Interviewer: What is the target, and where does the binder sit on it?

Designer: It is a DUF2190 family protein from an unclassified Ottowia, or possibly one domain of that protein. The site is a helical face near its N-terminus, together with neighbouring loops and a short stretch of strand.

Interviewer: The target sequence is: MSALIPTVAHRGARNAATIELLDDGPGQAAIHLYESAGGALLAVRKLKKPCGILNAAGQIALQQADEDDLIAAGGDAAHGELVSASGVSVGEGSVTDGAGSGVFKLVSGTTLIAGGVLRLVEPALLG

The starting design, a 65-residue minibinder, is: SFEEIAEELIEMVMNGKITEKEDAWSAMAISWLYKKLQKENGASPEDIKRTEEALKLARELMKRL

Here is the predicted structure of the unmutated complex.
Amino acid sequence: MSALIPTVAHRGARNAATIELLDDGPGQAAIHLYESAGGALLAVRKLKKPCGILNAAGQIALQQADEDDLIAAGGDAAHGELVSASGVSVGEGSVTDGAGSGVFKLVSGTTLIAGGVLRLVEPALLG
Amino acid sequence: SFEEIAEELIEMVMNGKITEKEDAWSAMAISWLYKKLQKENGASPEDIKRTEEALKLARELMKRL
Repeated sequence: MSALIPTVAHRGARNAATIELLDDGPGQAAIHLYESAGGALLAVRKLKKPCGILNAAGQIALQQADEDDLIAAGGDAAHGELVSASGVSVGEGSVTDGAGSGVFKLVSGTTLIAGGVLRLVEPALLG
Repeated sequence: SFEEIAEELIEMVMNGKITEKEDAWSAMAISWLYKKLQKENGASPEDIKRTEEALKLARELMKRL
């Protein structure tokens, strides 16, 4: 929670700027999944462009790309990083299955298998 | 207005009032967009420089917090 208690309009403005930052660049924004902060990169989950839309509460509803075959290495994902279309780190958070409280929630659980399905539970809300 | 929100966050960054990573993230994103809009709208070099300084500080806070 910030030091301010944001209104819906304030939250929307901050999150709209985040979407613009994420989409600024030649590529797509993506979620990078790691075993831990500073640990091994396990997978990349690409987002669409635009990478998100604002909901009625002013939060970002992430828009996952149709492609989902970017599991590079098997392992247990615990940490996620939101990376812009130009490769800039924008934010980070925990990873859990859909029953957990993680910022990023994975449909098939956090144990990743190379060649397996990698999708977030929707709605995937940030902000 | 977006300008009012951006100026508030910039002031908080410049005065060392950002203590949470989520707020540093928001300050970084809003400062980045605000600088882009200032350049498009012909804001003074001084205003753009202040916004760039805030963006730099927000990015550093993202690394530390």

How do they meet?

Designer: The binder's second helix lies along the target from Ala13 to Asp24, while its first helix reaches target His10. Every structure here, and every gain, loss or tie in binding, is a computed estimate rather than a measurement. Each change is made on the template, meaning the best design so far.

Interviewer: In the binder's second helix, Trp32 rests against target Glu20, Leu21 and Asp24. Is the W32F design worse at binding than the start?

Designer: No, it is predicted to be better, and it becomes the template. Phe32 keeps all three partners, although binder Trp25 loses its packing against target Thr18, and binder Met28 leaves target Val90. The smaller, wholly nonpolar ring may fit this patch more comfortably.

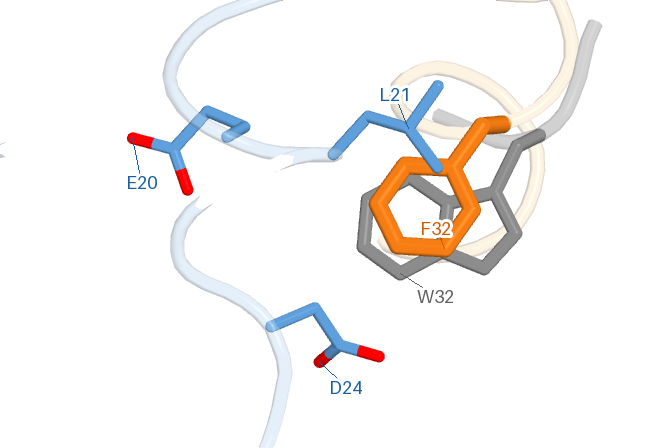
W32F beside target Glu20, Leu21 and Asp24, with the old side chain in gray, the new one in orange and target residues in blue. In every panel, a dashed line is a polar contact in that particular model; the description keeps to bonds found in a majority of the models.

Interviewer: Binder Glu22, in the same helix, forms a salt bridge with target Arg14. Would you class E22L as affinity-enhancing, affinity-reducing or neutral?

Designer: Neutral in the predictions, so the template stays. Leu22 lies against Arg14, and binder Met28 regains target Val90. The added packing may offset the lost charge pair.

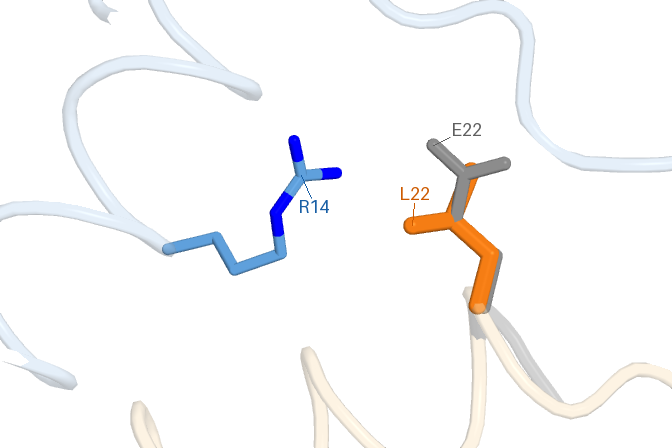
E22L beside target Arg14.

Interviewer: One turn along, binder Ser26 also touches target Arg14. Does S26P gain or lose affinity?

Designer: It loses a great deal of predicted affinity, and no reliable bound arrangement emerges. Proline lacks the backbone hydrogen needed for helical bonding, so it probably distorts the helix.

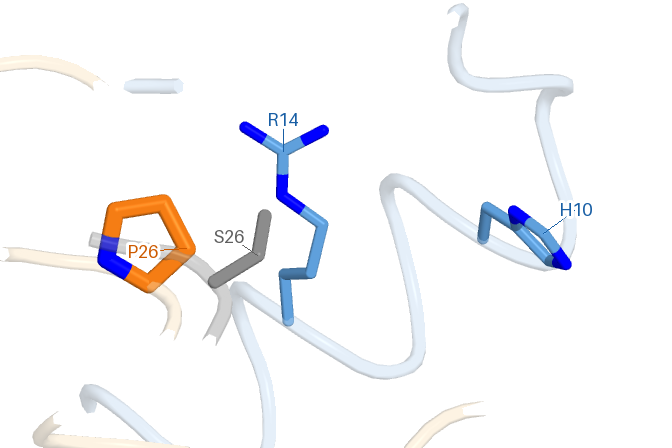
S26P with target His10 and Arg14.

Interviewer: Leu33, on the binder's second helix, contacts target Ala17 and Glu20. Is binding better with L33N?

Designer: No, it is computed to be far worse, with no dependable placement on the target. A polar amide is probably a poor substitute for leucine over Ala17's methyl group.

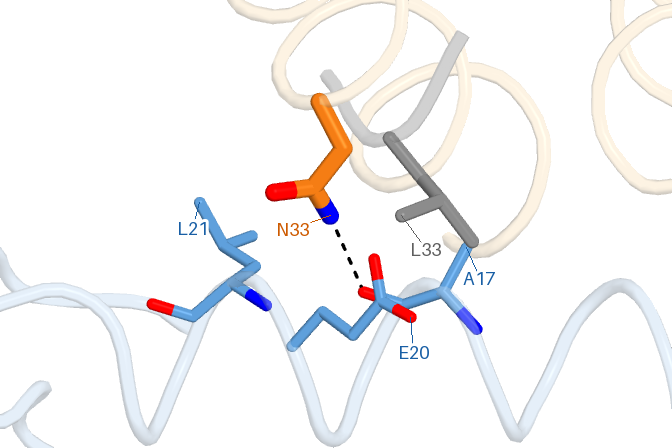
L33N with target Ala17, Glu20 and Leu21.

Interviewer: In the binder's first helix, Glu8 leans on target Leu4. Is the E8R design a better binder than the template?

Designer: No, it is predicted to be a poorer one. Arg8 makes no lasting contact with the target. Losing Leu4 may be the cause, though the charge reversal could also matter.

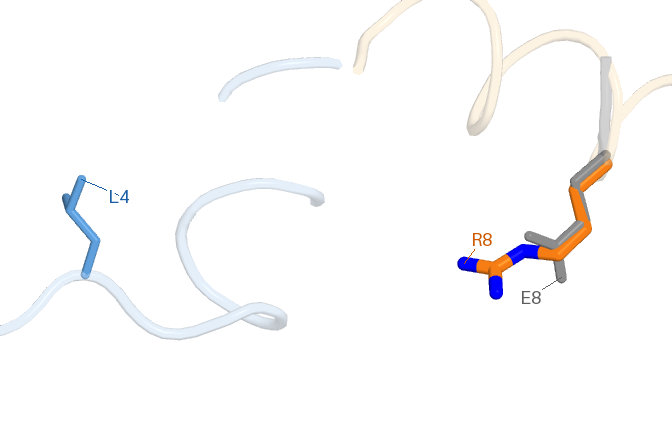
E8R near target Leu4.

Interviewer: Back on the second helix, binder Met28 sits against target Leu21. Is it fair to say that M28S outperforms the template?

Designer: No, its modelled binding is weaker. Ser28 only grazes Leu21. Elsewhere, binder Ile5 gains target Ala13, and binder Lys21 and Asp23 form salt bridges with target Glu92 and Arg14, respectively. Binder Glu22 and Trp25 let go of Arg14, and Trp25 loses a hydrogen bond to target Thr18. Serine seems too short to cover Leu21, and the rearranged contacts apparently cannot compensate.

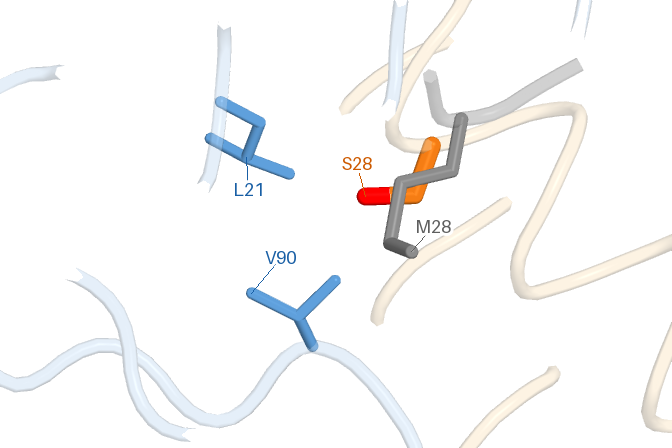
M28S with target Leu21 and Val90.

Interviewer: Binder Phe32 spans target Glu20, Leu21 and Asp24. Is F32V worse at binding than the template?

Designer: Yes, it is predicted to be far worse, and the binder's position becomes uncertain. Valine is nonpolar but probably cannot reach as far as a ring, and its branched shape is less suited to a helix.

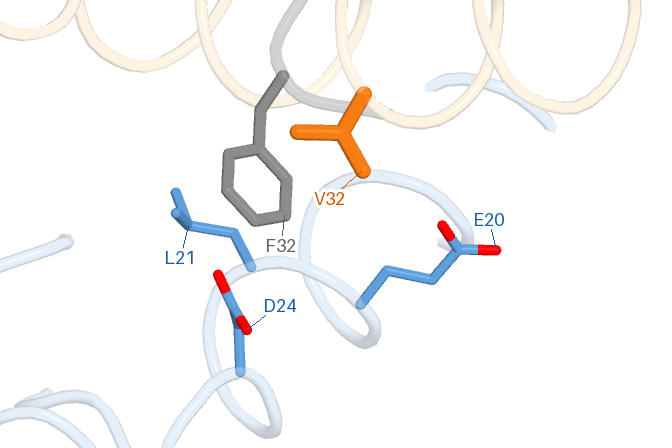
F32V with target Glu20, Leu21 and Asp24.

Interviewer: Ala29, in the middle of the binder's second helix, faces target Ala17 and Thr18. How would you classify A29I?

Designer: As strongly affinity-reducing in the predictions, with no trustworthy complex. The helices probably approach too closely here to admit isoleucine.

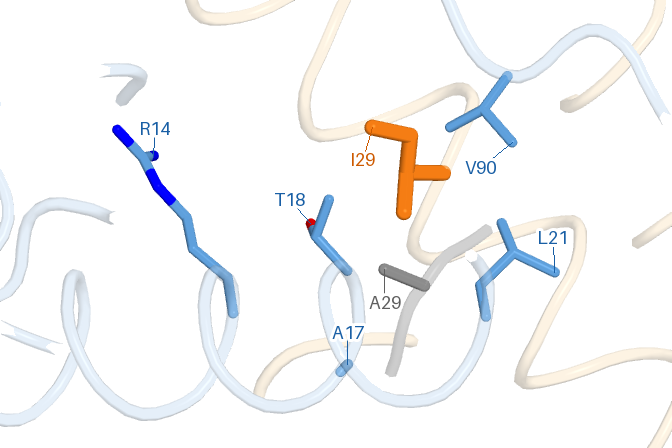
A29I among target Arg14, Ala17, Thr18, Leu21 and Val90.

Interviewer: A29L replaces that same alanine, against target Ala17 and Thr18, with leucine. Does it gain or lose affinity?

Designer: Its computed affinity falls sharply, again without a settled bound position. Leucine is comfortable in helices, which points to bulk as the shared problem.

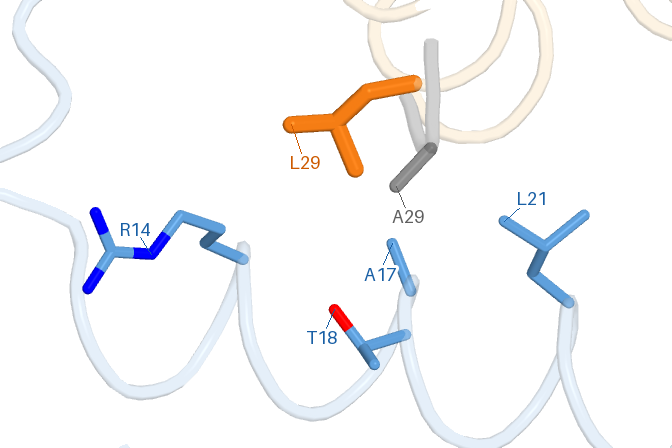
A29L among target Arg14, Ala17, Thr18 and Leu21.

Interviewer: Ile5, in the binder's first helix, touches target His10. Does the design bind better with I5L?

Designer: Yes, it is predicted to bind far better, and W32F+I5L becomes the template. Binder Leu5 keeps His10 and also reaches the target's own Ile5, while binder Met28 regains target Val90. Leucine is the same size as isoleucine but branches farther from the backbone, which may let it meet both His10 and the target's Ile5.

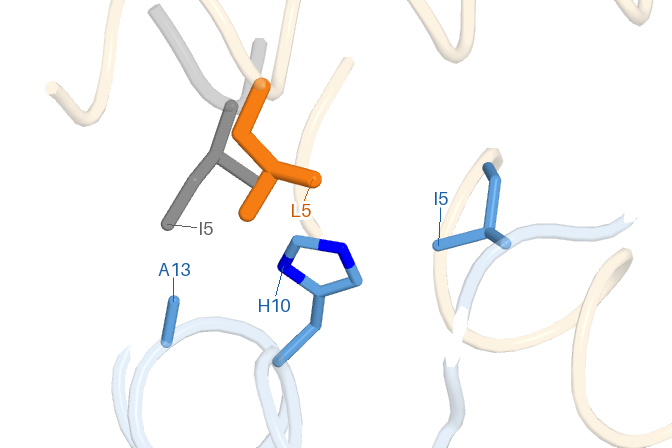
I5L with target Ile5, His10 and Ala13.

Interviewer: Binder Ser26 still rests on target Arg14. Is the S26Y design a better binder than this new template?

Designer: No, it is expected to be a much poorer one, and it cannot be placed with confidence. Tyrosine probably crowds a tight spot. Together with proline, it suggests a need for a small residue that preserves the helix.

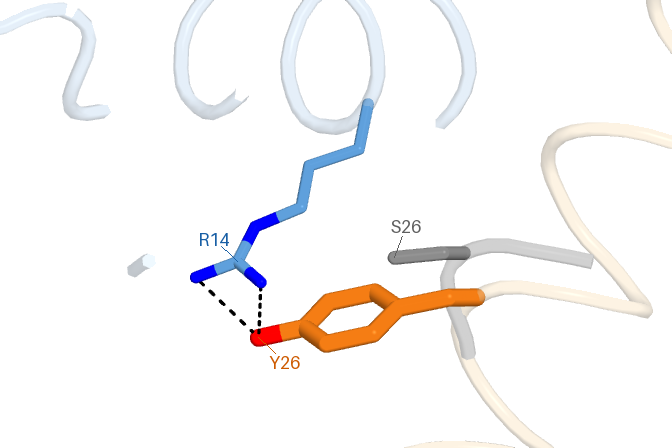
S26Y beside target Arg14.

Interviewer: F32E puts glutamate where the binder's ring covers target Glu20, Leu21 and Asp24. Would you say it outperforms the template?

Designer: No, its predicted binding falls far short, with no well-defined complex. The change likely sacrifices packing over Leu21 while bringing a negative charge close to two others.

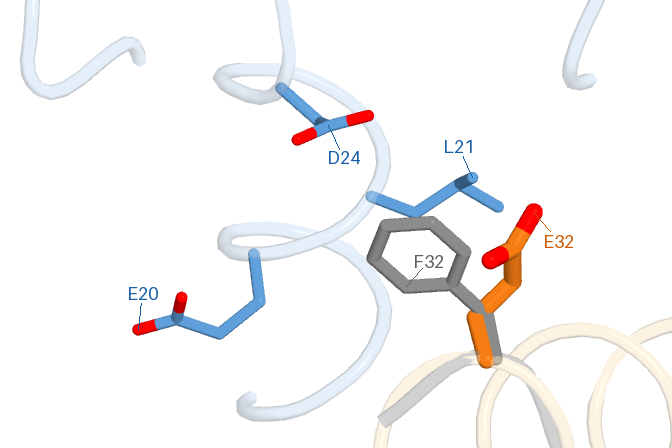
F32E laid onto the earlier design's pose, with target Glu20, Leu21 and Asp24.

Interviewer: Leu9, on the binder's first helix, contacts target Ile5. Does L9V bind worse than the template?

Designer: Yes, far worse in the predictions. Val9 meets target Val8 instead, and the binder shifts. Its Trp25 gains packing against target Thr18 but loses target Gly127, its Met28 leaves target Val90, and its Ile30 leaves target Ala13. Leucine's reach may help keep the whole interface aligned.

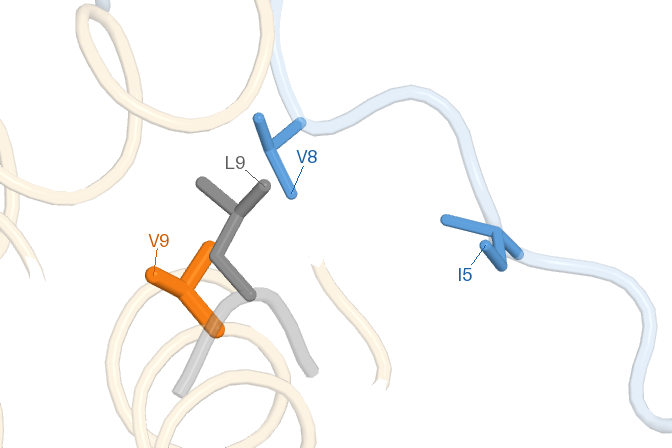
L9V with target Ile5 and Val8.

Interviewer: Binder Ala29 still faces target Ala17 and Thr18. With Leu5 now in the template, does A29I enhance affinity, reduce it or leave it alone?

Designer: It greatly reduces modelled affinity, and again no convincing complex forms. The improvement in the first helix apparently makes no extra room here.

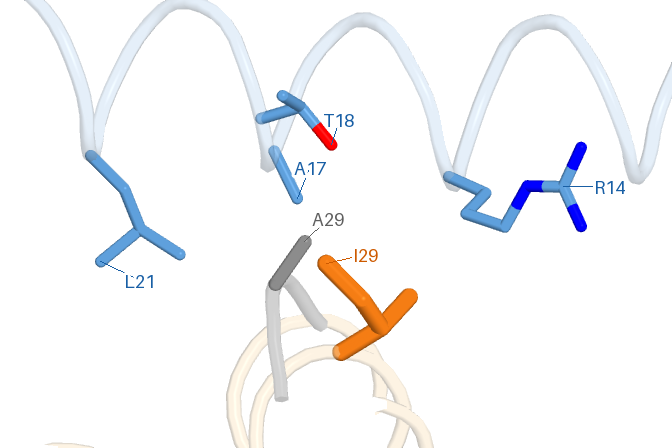
A29I with target Arg14, Ala17, Thr18 and Leu21.

Interviewer: Farther along the second helix, binder Lys36 makes a salt bridge with target Glu20. Does K36D gain or lose affinity?

Designer: It is predicted to lose heavily, leaving the bound arrangement unresolved. Aspartate probably turns attraction to Glu20 into repulsion.

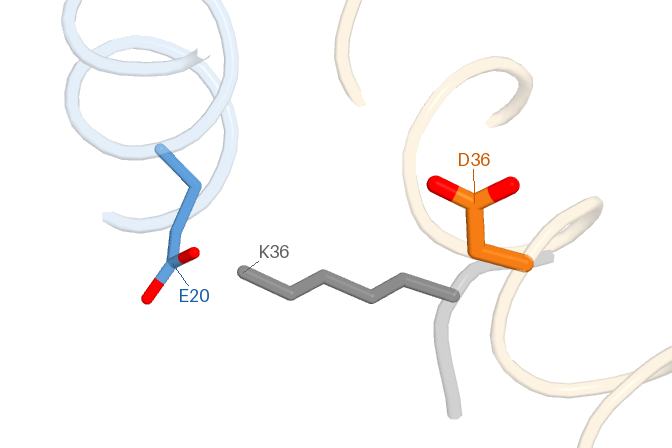
K36D beside target Glu20.

Interviewer: F32Y adds a hydroxyl to the binder's ring over target Glu20, Leu21 and Asp24. Is binding better?

Designer: No, it is computed to be worse. Tyr32 keeps all three partners and adds a hydrogen bond to Asp24, so the contacts alone do not explain the loss. Perhaps stripping water from the hydroxyl and carboxylate costs more than that bond returns.

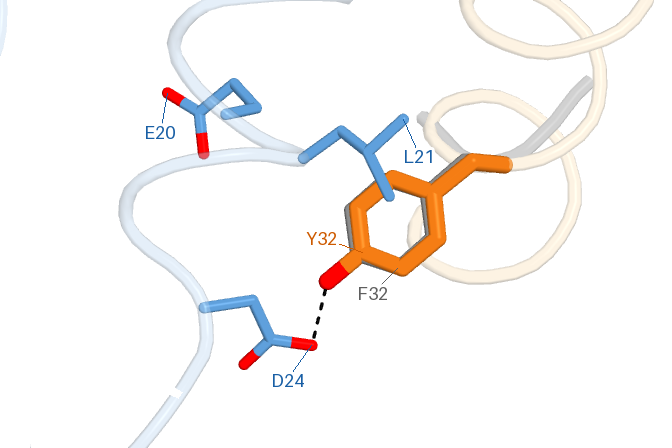
F32Y with target Glu20, Leu21 and Asp24.

Interviewer: L9A replaces binder Leu9, which lies against target Ile5. Does that make a better binder?

Designer: No, a far poorer one by prediction, with no clear position on the target. As with valine, the shorter side chain probably cannot reach that isoleucine.

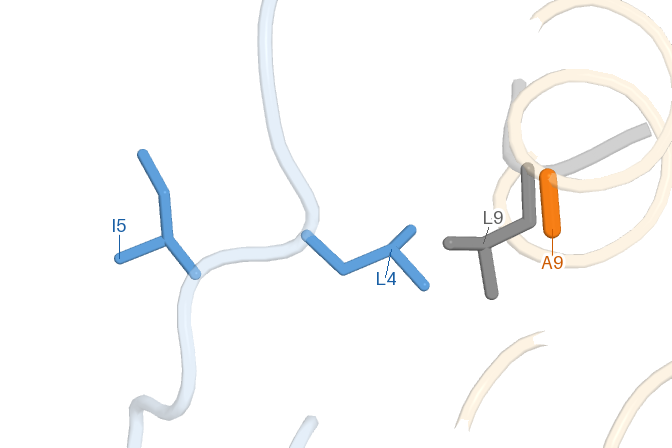
L9A near target Leu4 and Ile5.

Interviewer: Which design is best overall?

Designer: W32F+I5L, which has a confidently modelled interface and is predicted to bind far better than the start. Its sequence is: SFEELAEELIEMVMNGKITEKEDAWSAMAISFLYKKLQKENGASPEDIKRTEEALKLARELMKRL

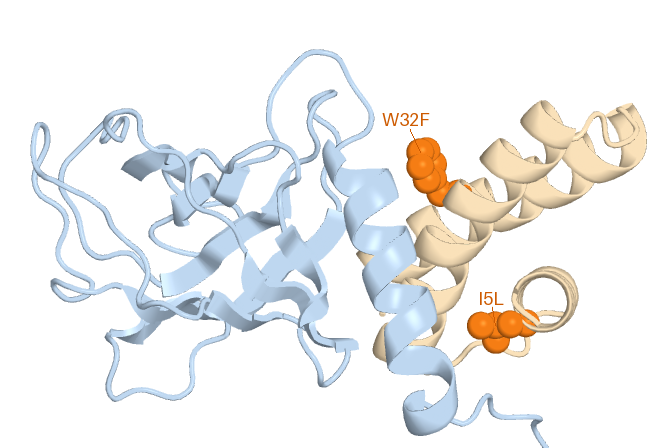
The whole final complex, with the target in pale blue, the binder in pale orange and the W32F+I5L side chains as orange spheres.

Interviewer: So what does this target want from a binder?

Designer: The predictions favor closely fitted, largely nonpolar packing from two helices. On the binder's first helix, that means Leu5 against target Ile5 and His10, and Leu9 against target Ile5, with glutamate preferred to arginine at binder position 8.

On the second helix, they favor small residues where the approach seems closest: Ser26 at target Arg14, and Ala29 at target Ala17 and Thr18. Around those belong larger nonpolar side chains: Met28 for target Leu21 and Val90, Leu33 for target Ala17 and Glu20, and Phe32 across target Glu20, Leu21 and Asp24. Binder Lys36 supplies a positive charge for Glu20, whereas binder position 22 accepts either glutamate or leucine.

In the binder, the predictions argue against bulk at 26 or 29, proline at 26, shorter side chains at 9, small polar ones at 28 or 33, and negative charge at 32 or 36. At 32, they prefer a plain phenyl ring even to one that adds a hydrogen bond.